The surface this nanobody covers on the YopX domain-containing protein from Kurthia combines exposed hydrophobic residues on helices and loops with a strand face bearing both nonpolar and charged side chains. All structures and binding effects described here come from computation, not experiment.

Target sequence: MFKIEFIEEGISIRKIILKNLKTCTEEICFDHTMLLSFRNFRFMEIGETYCCKLFLSGKVTADGETYRFNRYVSIGTQHFCEIVNFKGDIYYIEDFHMKNHCKFIRFHVERKDLIQVGEIIHPILSE

Starting nanobody: QVQLQESGGGLVQPGGSLRLSCAASGLIFSLTIASWYRQAPGKERELVATTGRSGSTTQYADSVKGRFTISRDNAKNTVSLQMNSLKPEDTAVYYCNLVEYYLLDPTYYWGQGTQVTVSS

In silico complex, binder last:
Amino acid sequence: MFKIEFIEEGISIRKIILKNLKTCTEEICFDHTMLLSFRNFRFMEIGETYCCKLFLSGKVTADGETYRFNRYVSIGTQHFCEIVNFKGDIYYIEDFHMKNHCKFIRFHVERKDLIQVGEIIHPILSE
Amino acid sequence: QVQLQESGGGLVQPGGSLRLSCAASGLIFSLTIASWYRQAPGKERELVATTGRSGSTTQYADSVKGRFTISRDNAKNTVSLQMNSLKPEDTAVYYCNLVEYYLLDPTYYWGQGTQVTVSS
């Protein structure tokens, strides 16, 4: 469960600040759904709480943050790896990063993107 | 270089029809999500209609449902908006929008816009 703390509106991209209510982690992430579909994340409001899933763009690097592999998951038509940091923050990465049954991954995060809010899945994943 | 060329705008009386067209080059059109937006003076740009990569799924703003039809032709690299039963409140600049995704990384392409004016 995440609380929406801030929304910076844009034409094609919104910057969202979330607070993870379980771990107290503040997340800076992006909503790219505004131009894709009427089923998008525009319904989010500051001060409200939602079940959110965050995708990490980035690279596997030796100096990256450490995450534990939890499981493979499907979100819409796409497959992801669910990973967890030491605080218990849950994230999703492309499944190819976890080749050969690794339990841990060192990952440098470049950007965080919303892929699911409540029942609404990012439209490109439902194609 | 990606280019979007809109056409079909103009002046029409209430109750009339127009067909907008957007021709695209410089990208893989069949991999895009295609949409039409509009912006009236003093208002924010709003989504009018959108269609998925194949054209089999379509969605519309409530204000245009039953009157407007979006379609795409992936062989001709075009997306069109058939606008019927036009009303004065449909007056706006209409923009073609194409989005390419690499997984969740979008690239947005916009046309220059075509004016639609509904006036008696």

Numbering is sequential along each chain, not by an antibody scheme, and residues are the nanobody's unless marked as the target's. Each mutant is built on, and compared with, the running best.

## Positions 99 and 101

Replacing Val99 with Trp and Tyr101 with Val in CDR3 is expected to hurt. Originally both touch target Leu36, and Tyr101 also reaches target His32, His122 and Ile124. The mutant has no reliable modelled pose, and neither replacement can be blamed alone.

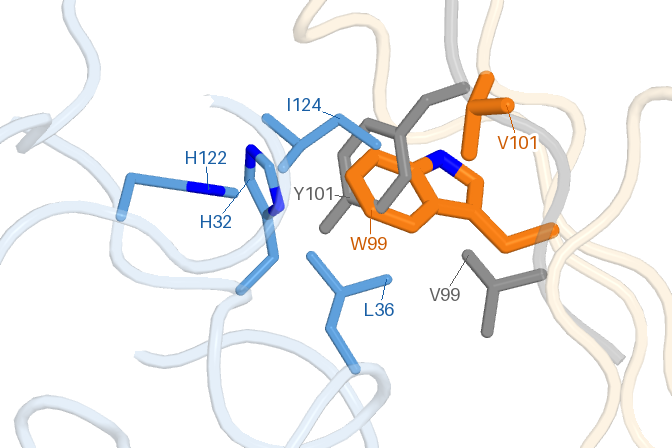
Val99 to Trp and Tyr101 to Val by target His32, Leu36, His122 and Ile124, with old side chains gray, new ones orange and target residues blue. Here and below, any dashes link polar atoms that lie close in one sampled model; the text counts only contacts that most of the models share.

## Glycine at 108

Tyr108 to Gly, also in CDR3, is a predicted loss. The tyrosine lies against target Leu35 and hydrogen-bonds to the target backbone at Ser12 and His32. With glycine no dependable pose emerges, perhaps because Leu35 loses cover and the loop becomes more flexible.

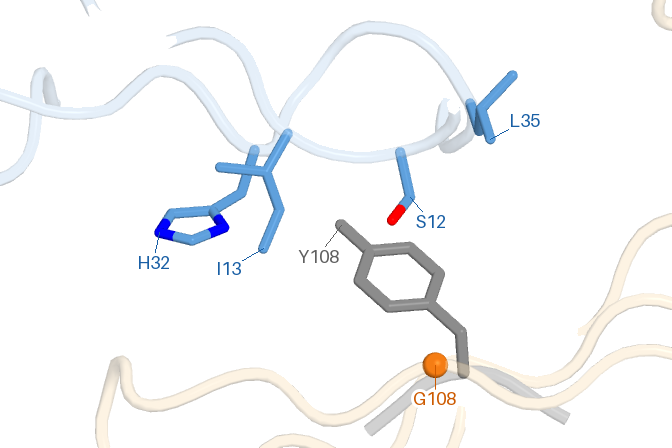
Tyr108 to Gly near target Ser12, His32 and Leu35.

## Leucine at 106

Pro106 to Leu in CDR3 is expected to enhance affinity. Proline touches only target His32, whereas leucine also reaches target Ile124, plausibly burying more nonpolar surface. Leu104 gains a backbone hydrogen bond to target Arg111, although a few contacts elsewhere lapse. This mutant becomes the running best.

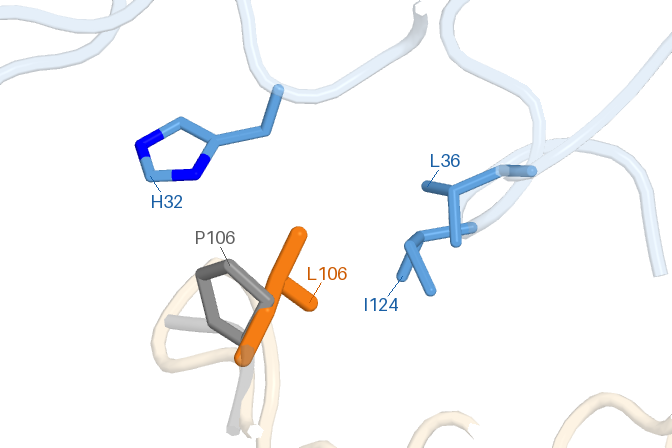
Pro106 to Leu near target His32, Leu36 and Ile124.

## Proline at 108

Tyr108 to Pro leaves predicted affinity about the same and is not kept. Proline gives up the hydrogen bond to target His32 and the contact with target Leu36, but still meets target Ser12 and Leu35. New contacts from Leu106 and Trp110 may compensate.

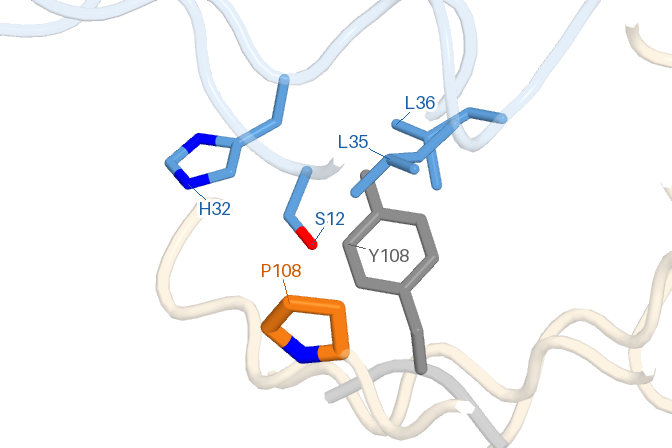
Tyr108 to Pro near target Ser12, His32, Leu35 and Leu36.

## Histidine at 106

With Leu106 to His, the nanobody is much less likely to bind, by the model. Leucine rests on target His32 and Ile124, and a polar, rigid ring probably fits that space poorly, though no trustworthy pose is available to show it.

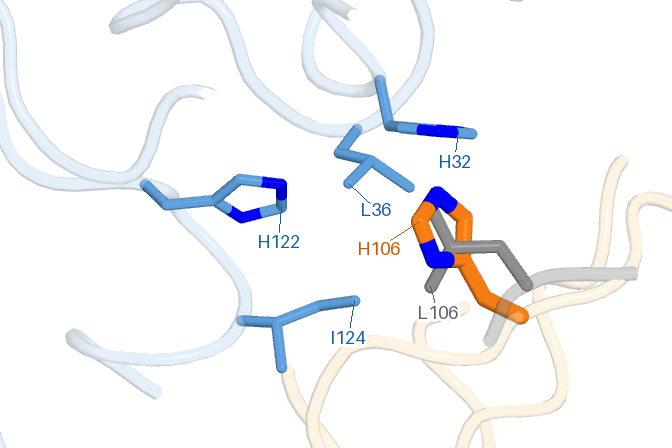
Leu106 to His near target His32, Leu36, His122 and Ile124.

## Positions 50 and 101

Thr50 to Ile in CDR2, together with Tyr101 to Asn, gives a predicted gain. Threonine only grazes target Leu36 and Phe38, while the nonpolar isoleucine settles against Leu36. Asparagine retains the tyrosine's contact with target Ile124. Their contributions cannot be separated, and both are carried forward.

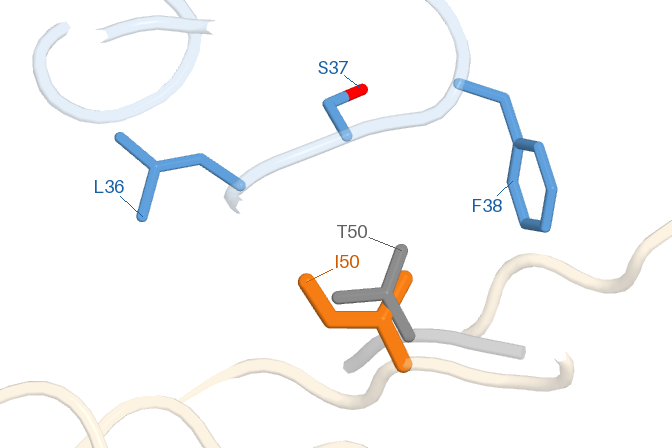
Thr50 to Ile near target Leu36, Ser37 and Phe38.

## Leucine at 108

The modelled interface improves with Tyr108 to Leu, which joins the running best. Leucine keeps the contact with target Leu35 and drops that with target Ser12. No added contact explains the gain, but the glycine, proline and leucine results together suggest that nonpolar cover for Leu35 matters more than an aromatic ring.

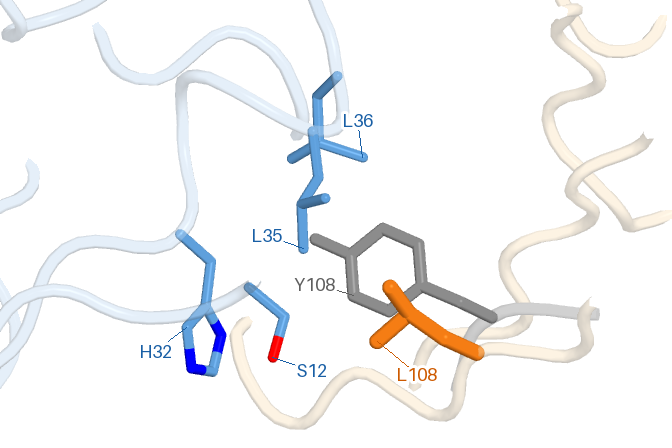
Tyr108 to Leu near target Ser12, His32, Leu35 and Leu36.

## Positions 59 and 103

Gln59 to Val in CDR2, with Leu103 to Trp in CDR3, is expected to hurt severely. Gln59 hydrogen-bonds to target Ser37 and the backbone of target Phe38, while Leu103 fits against target Phe55, Gln78 and Glu94. The mutant cannot be placed with confidence; lost hydrogen bonds, added bulk or both could be responsible.

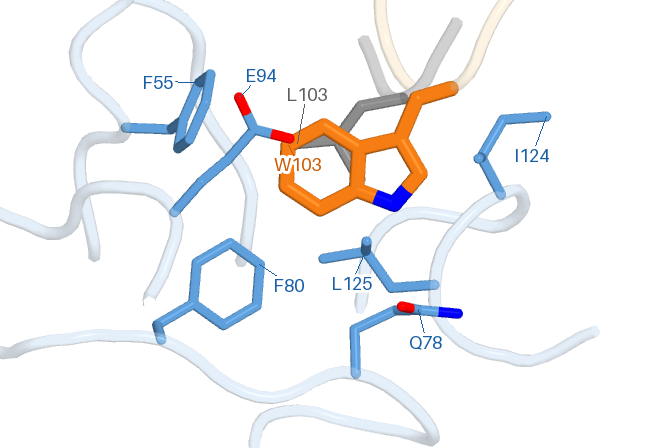
Leu103 to Trp near target Phe55, Gln78, Phe80 and Glu94.

## Phenylalanine at 102

Tyr102 to Phe in CDR3 brings a large predicted loss. In the running best, the tyrosine touches and hydrogen-bonds to target Glu94, whereas phenylalanine makes no lasting contact. Since only a hydroxyl is removed, that bond probably anchors this part of the loop.

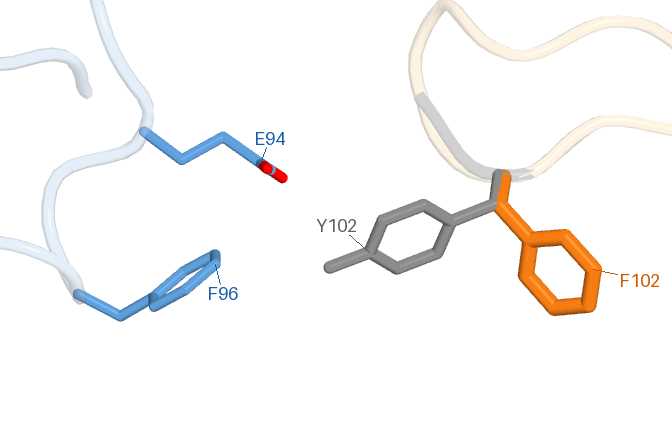
Tyr102 to Phe near target Glu94 and Phe96.

## Isoleucine at 99

Val99 to Ile is expected to help and is retained. Valine touches only target Leu36, but one more carbon lets isoleucine reach target Leu35 too, apparently filling space against the hydrophobic helix. Leu104 also picks up target Ile124.

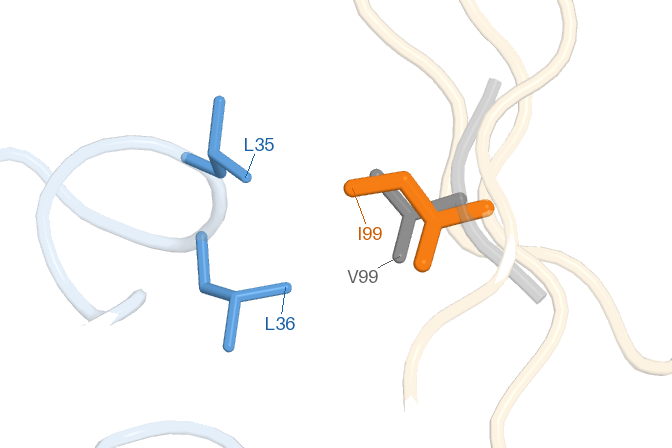
Val99 to Ile near target Leu35 and Leu36.

## Positions 53 and 57

Arg53 to Phe and Thr57 to Arg, both in CDR2, are expected to reduce affinity sharply. The original residues merely brush the target. Phe53 now lies against target Ile124 and Glu127, and Arg57 forms a salt bridge with Glu127. However, Tyr102 loses target Glu94 and Leu103 loses target Phe55, so the new contacts may come at the expense of CDR3.

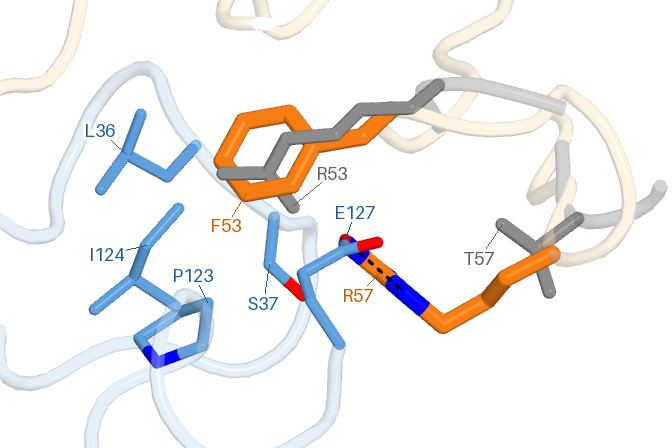
Arg53 to Phe and Thr57 to Arg near target Ile124 and Glu127.

## Positions 53 and 104

With Arg53 to Gln and Leu104 to Val, the modelled interface deteriorates greatly. Glutamine loses the arginine's marginal contacts. In CDR3, the shorter valine keeps target Phe55 and Asp113 but no longer reaches target Ile115, His122 or Ile124, and Tyr102 again leaves target Glu94. Valine is the likelier cause, though it is not tested alone.

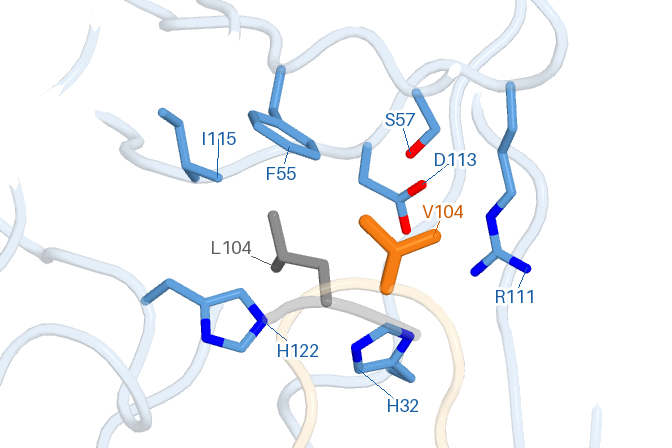
Leu104 to Val near target Phe55, Arg111, Asp113, Ile115 and His122.

## Lysine at 53

Arg53 to Lys makes little predicted difference, so arginine stays. Its faint contacts with target Ile124 and Glu127 disappear, which suggests that they contribute little.

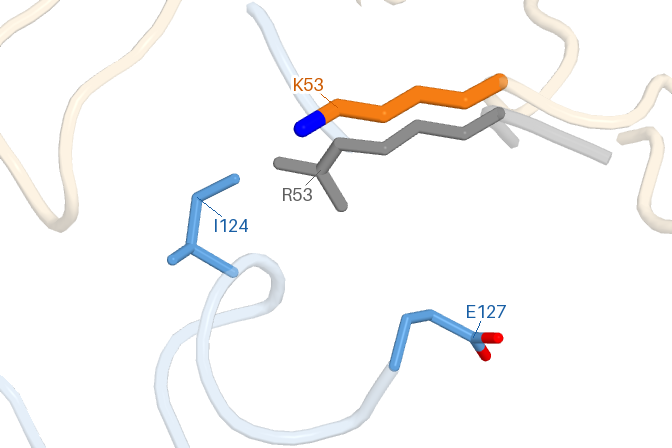
Arg53 to Lys near target Ile124 and Glu127.

## Tyrosine at 103

A large predicted loss follows Leu103 to Tyr. Tyrosine keeps target Phe55 and Glu94, trades target Gln78 for Phe80, and hydrogen-bonds to target Asp95 and the backbone of target His79. Yet Tyr102 loses target Glu94 and Leu104 loses target Ile124. The larger ring seems to displace its neighbours, as tryptophan may also do.

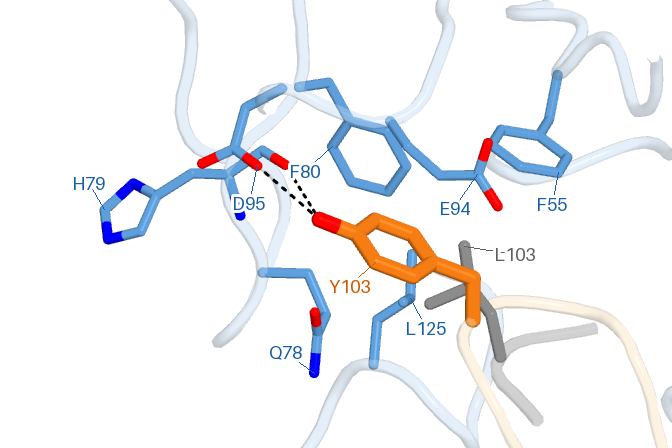
Leu103 to Tyr near target Phe55, His79, Phe80, Glu94 and Asp95.

## Serine at 57

Thr57 to Ser is neutral, by the model, and is not adopted. Threonine scarcely reaches target Glu127 and serine has no persistent contact, so little appears to be at stake.

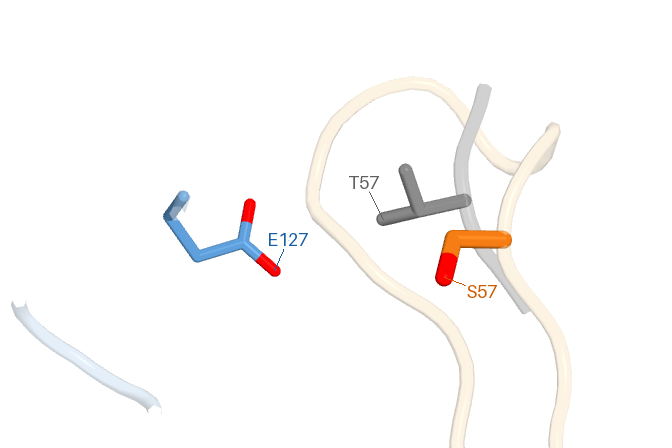
Thr57 to Ser near target Glu127.

## Glutamate at 105

Predicted affinity hardly moves with Asp105 to Glu in CDR3, and aspartate remains. Its starting salt bridge to target Arg111 is only a glancing contact in the running best, and the longer glutamate does not restore it. Leu104 loses its backbone bond to Arg111 and its contact with target Ile124, without evident cost.

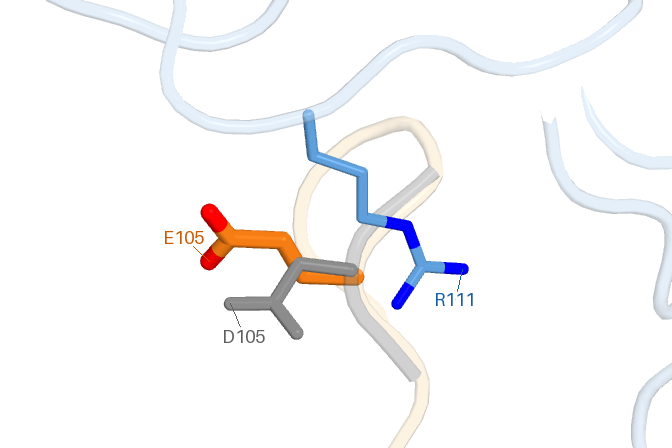
Asp105 to Glu near target Arg111.

## Isoleucine at 104

Leu104 to Ile makes binding far less likely, by the model. Isoleucine keeps target Phe55 and Asp113 but loses target Arg111, Ile115, His122 and Ile124, while Tyr102 parts from target Glu94. Like valine, it branches next to the backbone, so shape rather than hydrophobicity probably explains the loss.

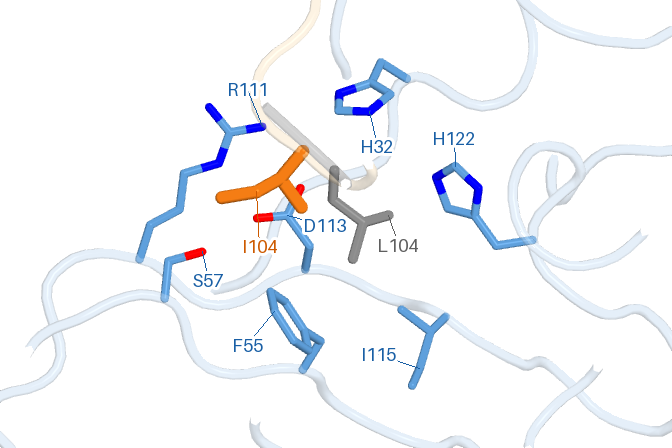
Leu104 to Ile near target Phe55, Arg111, Asp113, Ile115 and His122.

## The resulting design and its interface

The best design overall carries Thr50 to Ile, Val99 to Ile, Tyr101 to Asn, Pro106 to Leu and Tyr108 to Leu. It is a large predicted gain over the start, with a confidently modelled interface.

Final nanobody: QVQLQESGGGLVQPGGSLRLSCAASGLIFSLTIASWYRQAPGKERELVAITGRSGSTTQYADSVKGRFTISRDNAKNTVSLQMNSLKPEDTAVYYCNLIENYLLDLTLYWGQGTQVTVSS

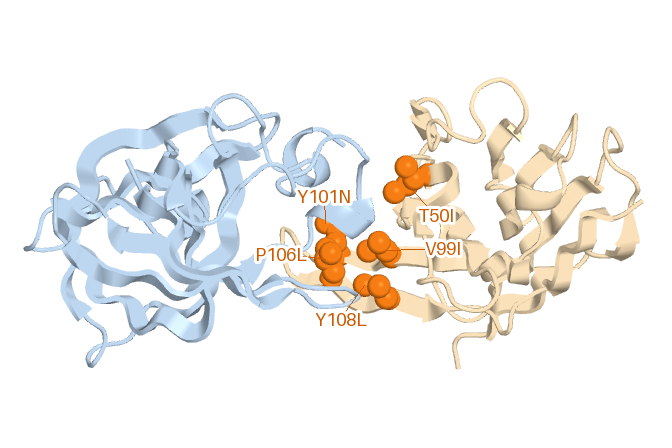
The whole final complex, with the target pale blue, the nanobody pale orange and side chains that differ from the start as orange spheres.

The predictions favor medium-sized aliphatic side chains around target Leu35 and Leu36: isoleucine at 99, leucine at 106 and 108, and possibly isoleucine at 50, tested only alongside Asn101. On the strand face they favor tyrosine at 102, for its hydrogen bond to target Glu94, and leucine at 103 and 104 against target Phe55. Framework Leu47 and Ala61 cover target Phe38, with Gln59 adding hydrogen bonds nearby, though none is tested alone. Positions 53, 57 and 105 tolerate conservative replacements.

The predictions disfavor glycine at 108, histidine at 106, phenylalanine at 102, large aromatics at 103 and branching next to the backbone at 104. Extra hydrogen bonds or salt bridges are not expected to help when they come with the loss of Tyr102's hold on target Glu94.